The binder covers a mostly helical surface of a putative pre-16S rRNA nuclease from a Clostridiales bacterium, taking in the helix near its C-terminus and a loop from early in the chain. All structures here are computed, and every effect described comes from a model's assessment of the interface rather than from measurement.

Target: MIYQKRIMALDMGDRRIGIAVSDPMRITAQGLESYTRKGDEEADLLHICNVIKENSVELIVCGLPKNMNGTLGPMAEKVQLFAEKLQEKSGLPLAFEDERLTTVFAEKLLIEADMRRKDRRKVVDKMAAVAILQGFIDRQAWTEYLK

Starting binder: ESYLEKKYKELGYSSEDLKDVIDYFKNLESGSSKYFELTQSDFYKDFKLLLKNDPEFREEAKKEINQ

The predicted pose of the binder on its target:
Amino acid sequence: MIYQKRIMALDMGDRRIGIAVSDPMRITAQGLESYTRKGDEEADLLHICNVIKENSVELIVCGLPKNMNGTLGPMAEKVQLFAEKLQEKSGLPLAFEDERLTTVFAEKLLIEADMRRKDRRKVVDKMAAVAILQGFIDRQAWTEYLK
Amino acid sequence: ESYLEKKYKELGYSSEDLKDVIDYFKNLESGSSKYFELTQSDFYKDFKLLLKNDPEFREEAKKEINQ
Repeated sequence: MIYQKRIMALDMGDRRIGIAVSDPMRITAQGLESYTRKGDEEADLLHICNVIKENSVELIVCGLPKNMNGTLGPMAEKVQLFAEKLQEKSGLPLAFEDERLTTVFAEKLLIEADMRRKDRRKVVDKMAAVAILQGFIDRQAWTEYLK
Repeated sequence: ESYLEKKYKELGYSSEDLKDVIDYFKNLESGSSKYFELTQSDFYKDFKLLLKNDPEFREEAKKEINQ
């Protein structure tokens, strides 16, 4: 019996973190949570580590919001620093998904343009995290089965 | 009739469903809100399960996607 453990994806922003997880076979992604940050990084890290434990996550994927010209902006640098601490605290491998180079990035932009109302922010964050994770899974499938 | 079309018909899906998934993988580096809805469909999920579990499906999909 072969089990693959879940992948978790994070769409990290200044105020909220969108969280998605895969099924154990890594076929589909589902939105789990839009976590509101509390201004306390240790509390944020602890929360995410609890989600990791509850969902048997073995790989973390962080969306990396690069500028359209490929450079890292201030948000991308914040994501990288947070990801380093999360990797240290969780002990799990962590990968970055370059949102600029994937359908995830384009879909995220389209979702945001269509959903400008203030009450939709948590839904958008979860869907962005799902898109990041689904894109990562599909590129792995492409590399493994289609390349 | 390709092997891919045969397998999709056996599952009750249309040729258009198959074309949508093939187009998605051909254009994996570009994005659209339409593709986001596609990734939530059963025919998309079954495509990936077939890639994993059916070597002949996998080889034919590889040919179609990389042409």

Substitutions are always in the binder. Each design is compared with the baseline, the best design up to that point.

What does F36->I do in helix 3, where the ring lies against the target's E107, M127, V130 and A131 and the backbone hydrogen-bonds to E107?

Prediction: Binding is about unchanged, and the baseline stays. Isoleucine touches only E107, so the ring's wider contacts appear dispensable in this design.

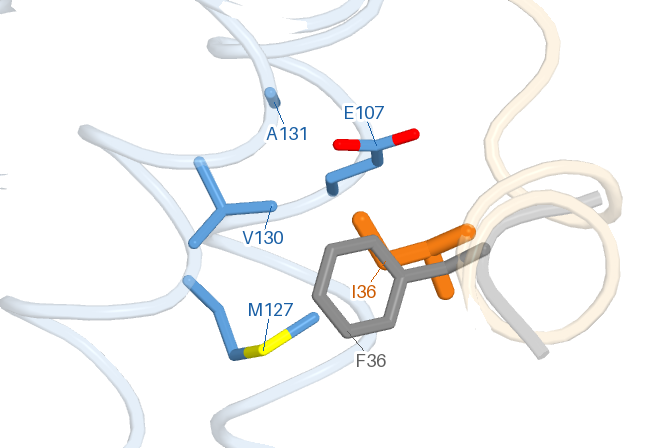
F36->I beside E107, M127, V130 and A131, with the old side chain gray, the new one orange and target residues blue. Only one of the repeated predictions is pictured each time, with dashes for its possible hydrogen bonds; the text counts only contacts that most of the models share.

What about E29->D, T39->S and K52->Q together? Loop residue E29 grazes the target's L101, T39 in helix 3 rests on Q134, and K52 in helix 4 lies against Y145.

Prediction: The trio is expected to improve binding and becomes the baseline. D29 forms a salt bridge with the target's R139, S39 stays on Q134, and Q52 keeps Y145 while hydrogen-bonding to the M25 backbone. The binder's K45 also reaches I27, and its L51 reaches Y145. The new polar contacts may help, but no single substitution can take the credit.

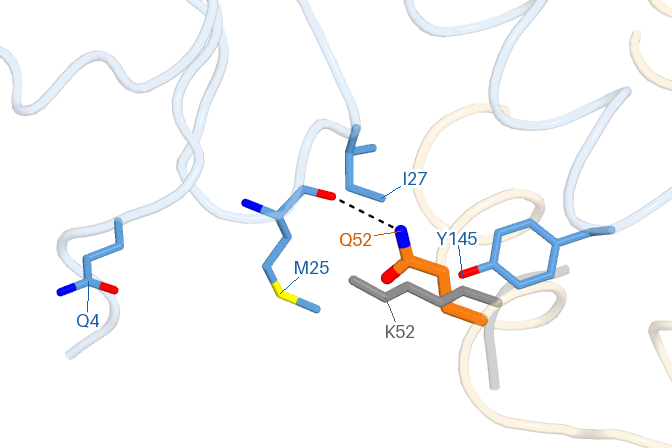
K52->Q with the target's M25, I27 and Y145.

K48 in helix 4 touches the target's I27, hydrogen-bonds to its backbone and forms a salt bridge with D138. What follows from K48->M?

Prediction: This is predicted to improve binding, and M48 is carried forward. Methionine gives up both polar bonds and nestles against the target's I27 and A141. A flexible, uncharged chain probably suits this hydrophobic spot because lysine pays to shed the water around its charge.

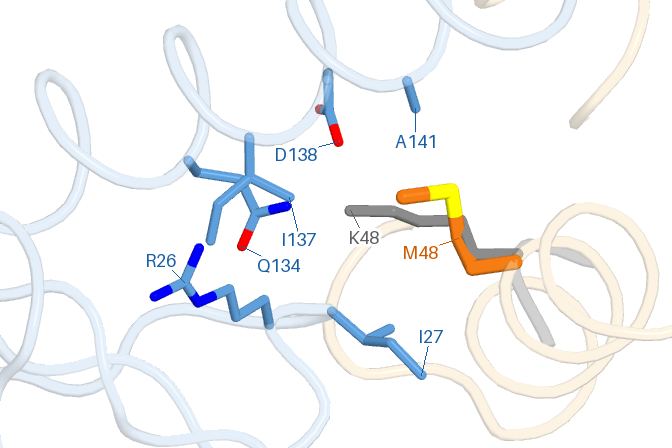
K48->M among the target's I27, D138 and A141.

How do Y24->F, K45->F and L49->M fare together? Y24 in helix 2 hydrogen-bonds to the target's D138; in helix 4, K45 touches I27 and T28, and L49 touches I27.

Prediction: They are predicted to impair binding severely and are dropped. The model finds no reliable placement for the binder. Losing the hydroxyl that bonds to D138 could matter, as could a ring at 45, but the effects cannot be separated.

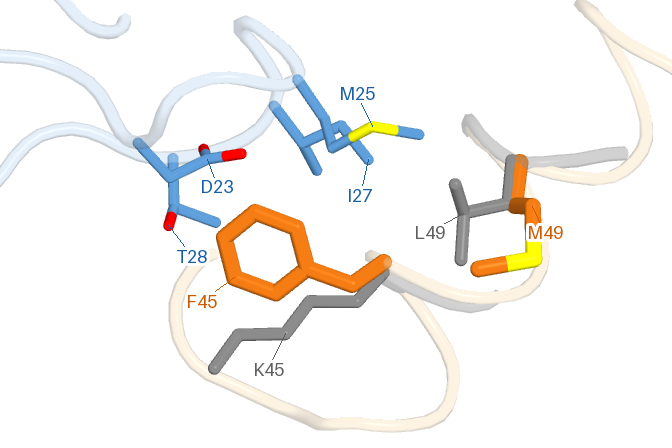
K45->F and L49->M laid onto the baseline's pose, near the target's M25, I27 and T28.

And K45->W alone, replacing the lysine that rests on the target's I27 and T28?

Prediction: By itself it greatly impairs modelled binding, leaving the binder's position uncertain, so K45 stays. A rigid ring may fit poorly beside this target loop, which could also apply to the earlier phenylalanine.

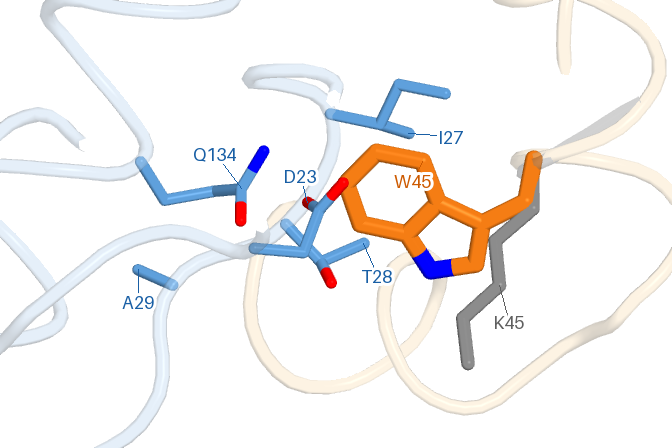
K45->W superimposed on the baseline's pose, beside the target's I27 and T28.

What happens with F25->Y, S39->N and K45->P? F25 in helix 2 contacts the target's D138, W142 and L146, S39 contacts Q134, and K45 contacts I27 and T28.

Prediction: The combination is expected to impair binding and is set aside. Y25 keeps the same partners, but N39 and P45 only brush the target, the binder shifts, and its F36 loses the target's M127. Proline may disturb helix 4, though it is not tested alone.

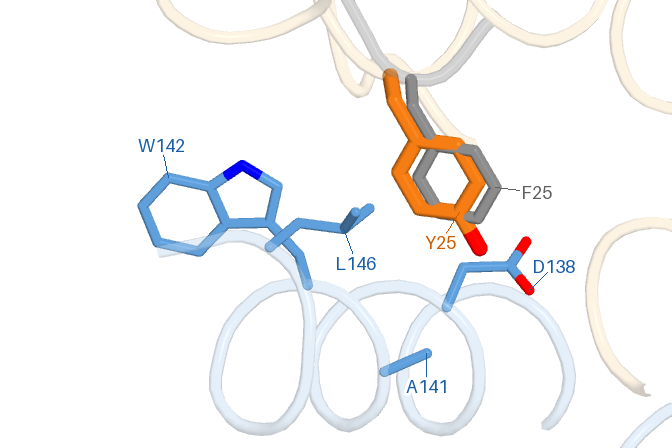
F25->Y with the target's D138, W142 and L146.

Q52 hydrogen-bonds to the target's M25 backbone and lies against Y145. What does restoring lysine, Q52->K, do?

Prediction: Computed binding hardly moves, and Q52 remains. Lysine now makes the same contacts, while the binder's Y35 reaches A131 and its Q40 bonds to the A29 backbone. Either long polar side chain seems to serve, so glutamine alone may not explain the earlier gain.

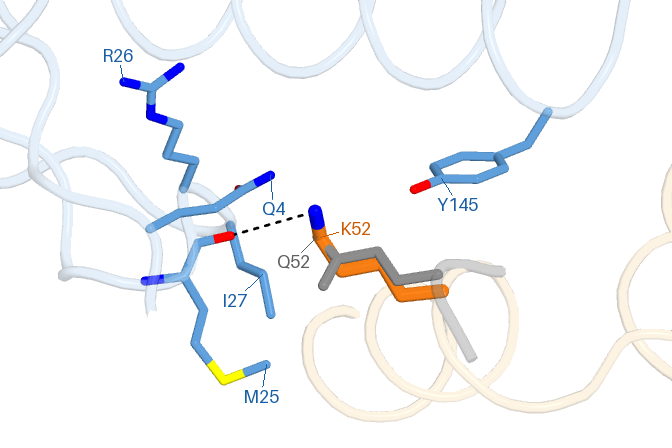
Q52->K near the target's M25, I27 and Y145.

What of F36->L, M48->E and R58->E? In the baseline, F36 touches the target's M127 and V130, M48 touches I27 and A141, and R58 in helix 5 touches Y145.

Prediction: These are predicted to impair binding sharply, with no dependable arrangement of the complex, and none is kept. Glutamate at 48 would put negative charge in a hydrophobic spot near the target's D138, a plausible cause, though the other substitutions may contribute.

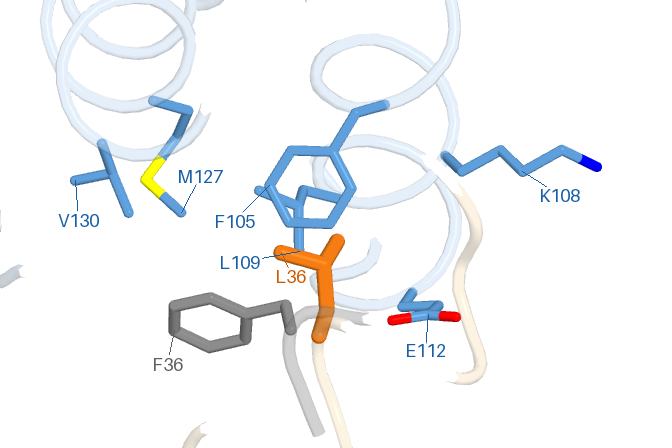
F36->L laid onto the baseline's pose, with the target's F105, L109, M127 and V130.

K62 in helix 5 rests on the target's L146 and hydrogen-bonds to the backbone of its terminal K147. How does K62->M compare?

Prediction: The substitution greatly impairs predicted binding and is discarded. No convincing placement emerges. Methionine has similar length but lacks the amino group, suggesting that a polar, positive tip matters at the target's C-terminus.

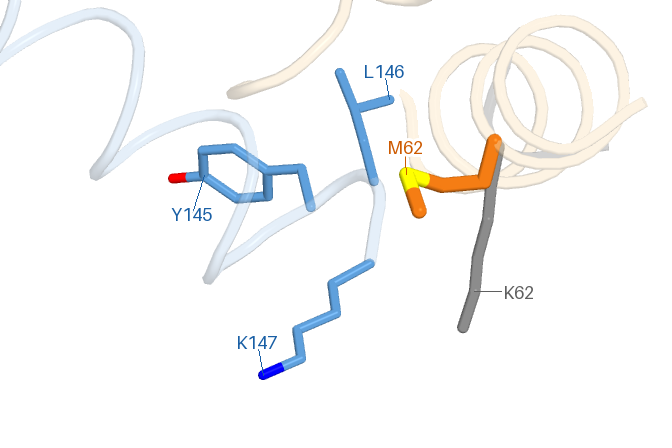
K62->M overlaid on the baseline's pose, beside the target's Y145, L146 and K147.

What if R58->Y puts a ring where arginine lies against the target's Y145?

Prediction: Expected binding is heavily impaired, and R58 stays. The model cannot place this binder with confidence. An aromatic neighbour for Y145 apparently cannot stand in for arginine's flexible reach or positive charge.

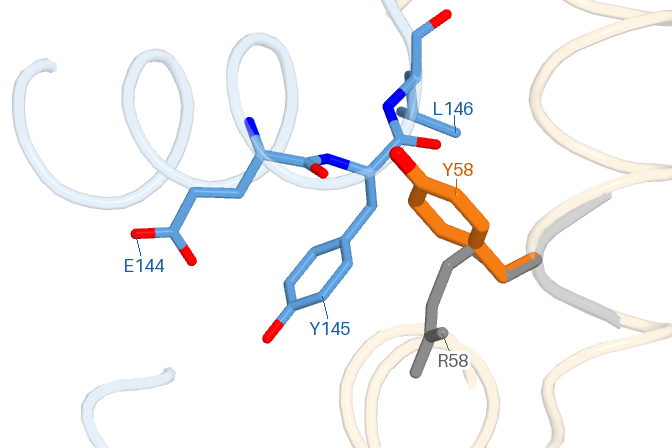
R58->Y laid onto the baseline's pose, near the target's E144, Y145 and L146.

In the current baseline's model, loop residue D29 just skims the target's L101. What comes of D29->M?

Prediction: Binding is computed to stay about level, so D29 is retained. Methionine settles against the target's R139 and W142, while the binder's L28 loses W142. One contact may simply offset the other, and an acid seems optional here.

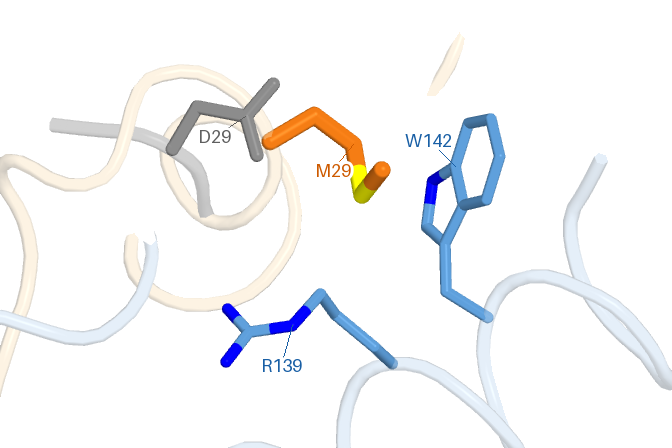
D29->M with the target's R139 and W142.

Next door, L28 lies against the target's D138, R139 and W142. What does L28->F change?

Prediction: It leaves modelled binding much the same and is not adopted. The ring keeps those partners, although the binder's Q52 loses Y145. This loop position seems to have room for more bulk without profiting from it.

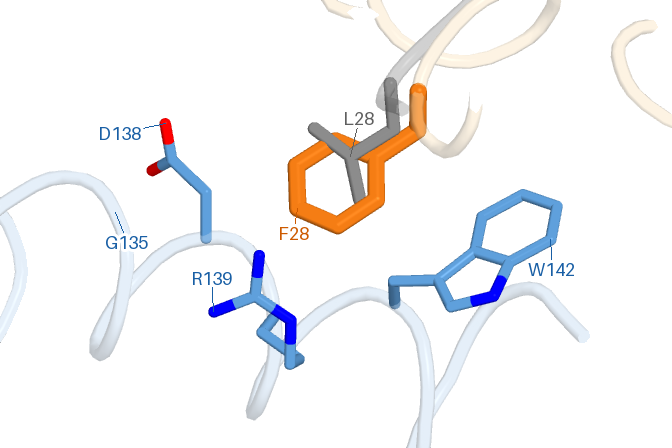
L28->F beside the target's D138, R139 and W142.

L51 in helix 4 sits against the target's Y145 and L146. How does L51->Y fare?

Prediction: Tyrosine is predicted to impair binding drastically, so leucine stays. With no trustworthy complex to inspect, a reasonable guess is that the larger, hydroxyl-bearing ring crowds a snug hydrophobic contact.

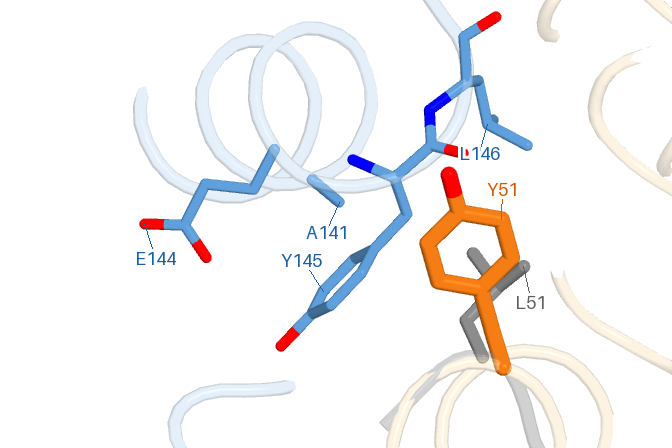
L51->Y superimposed on the baseline's pose, near the target's A141, Y145 and L146.

What about M48->F, where methionine touches the target's I27 and A141?

Prediction: The ring is expected to impair binding, and M48 remains. Phenylalanine keeps both partners and adds the target's I137, so the contacts alone do not explain the loss. The site may need flexibility as well as hydrophobicity.

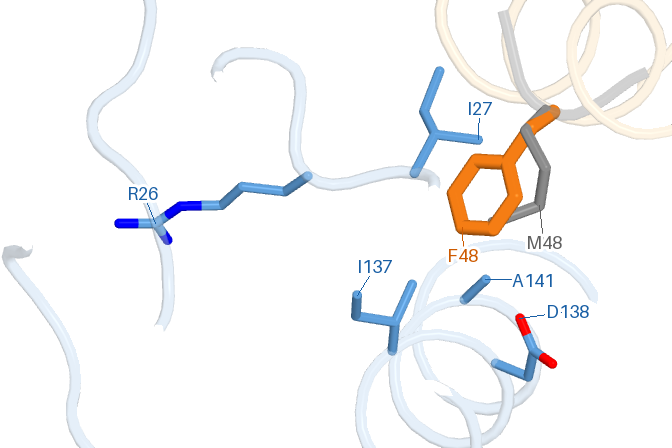
M48->F among the target's I27, I137 and A141.

What does R58->I do, with a branched hydrophobic side chain replacing the arginine on the target's Y145?

Prediction: It severely impairs computed binding, gives no credible placement and is dropped. The glutamate, tyrosine and isoleucine tried here all lack arginine's length and positive charge, so either property could be what counts.

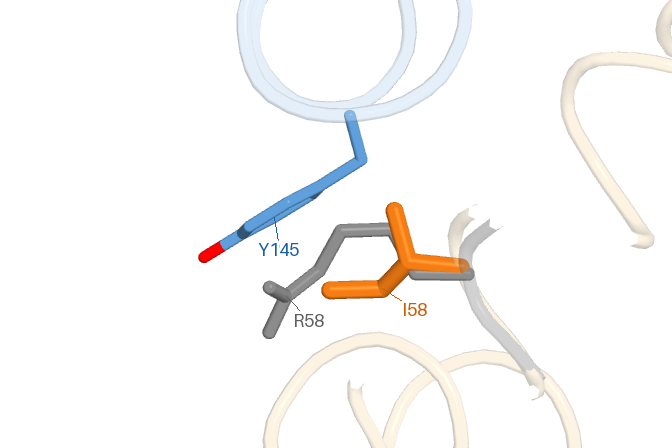
R58->I laid onto the baseline's pose, beside the target's Y145.

Y44 in helix 4 hydrogen-bonds to the target's D138. What is the effect of Y44->H?

Prediction: Histidine is predicted to improve binding and joins the baseline. It keeps the hydrogen bond and also presses against D138. The binder's L28 gains a backbone hydrogen bond to the target's R139, while its S39 leaves Q134. The smaller ring may let the binder settle closer around D138.

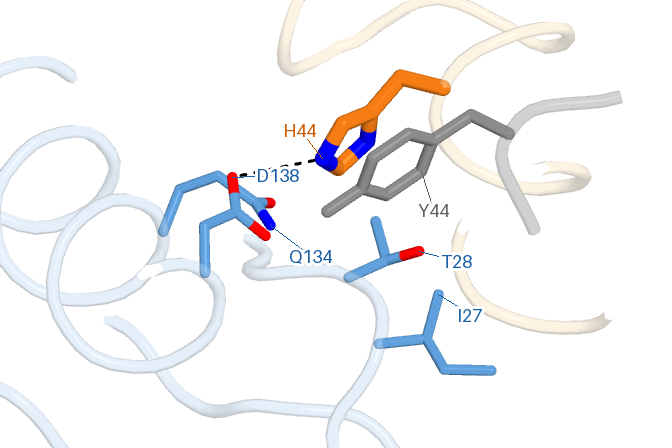
Y44->H with the target's I27, T28, Q134 and D138.

That design is the best overall. It carries E29->D, T39->S, Y44->H, K48->M and K52->Q, and is predicted to bind far better than the start, with a confidently modelled interface.

Final binder: ESYLEKKYKELGYSSEDLKDVIDYFKNLDSGSSKYFELSQSDFHKDFMLLLQNDPEFREEAKKEINQ

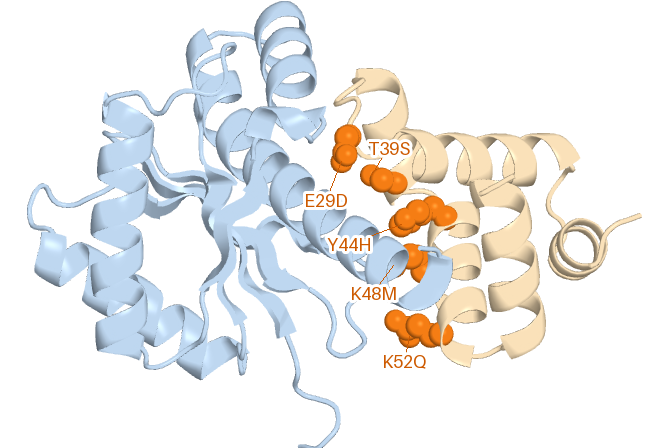
The whole final complex, with the target pale blue, the binder pale orange and side chains that differ from the start as orange spheres.

What, then, does this target want? The predictions favor hydrogen-bond donors around its D138, supplied by the binder's Y24 and H44, with histidine preferred to tyrosine at 44. They favor flexible, uncharged methionine at binder position 48 against the target's I27 and A141, and compact leucine at 51 against Y145 and L146. Near the target's C-terminus they favor long, positive side chains, the binder's R58 and K62. The binder's F25, L49, I65 and N66 also line the interface, though none is tested alone.

There is more latitude at binder positions 28 (leucine or phenylalanine), 29 (aspartate or methionine), 36 (phenylalanine or isoleucine) and 52 (glutamine or lysine). The predictions argue against bulky rings at 45, 48 and 51, and against trading the positive charges at 58 and 62 for hydrophobic groups. Proline at 45 and glutamate at 48 are also suspect, though each appears only alongside other substitutions.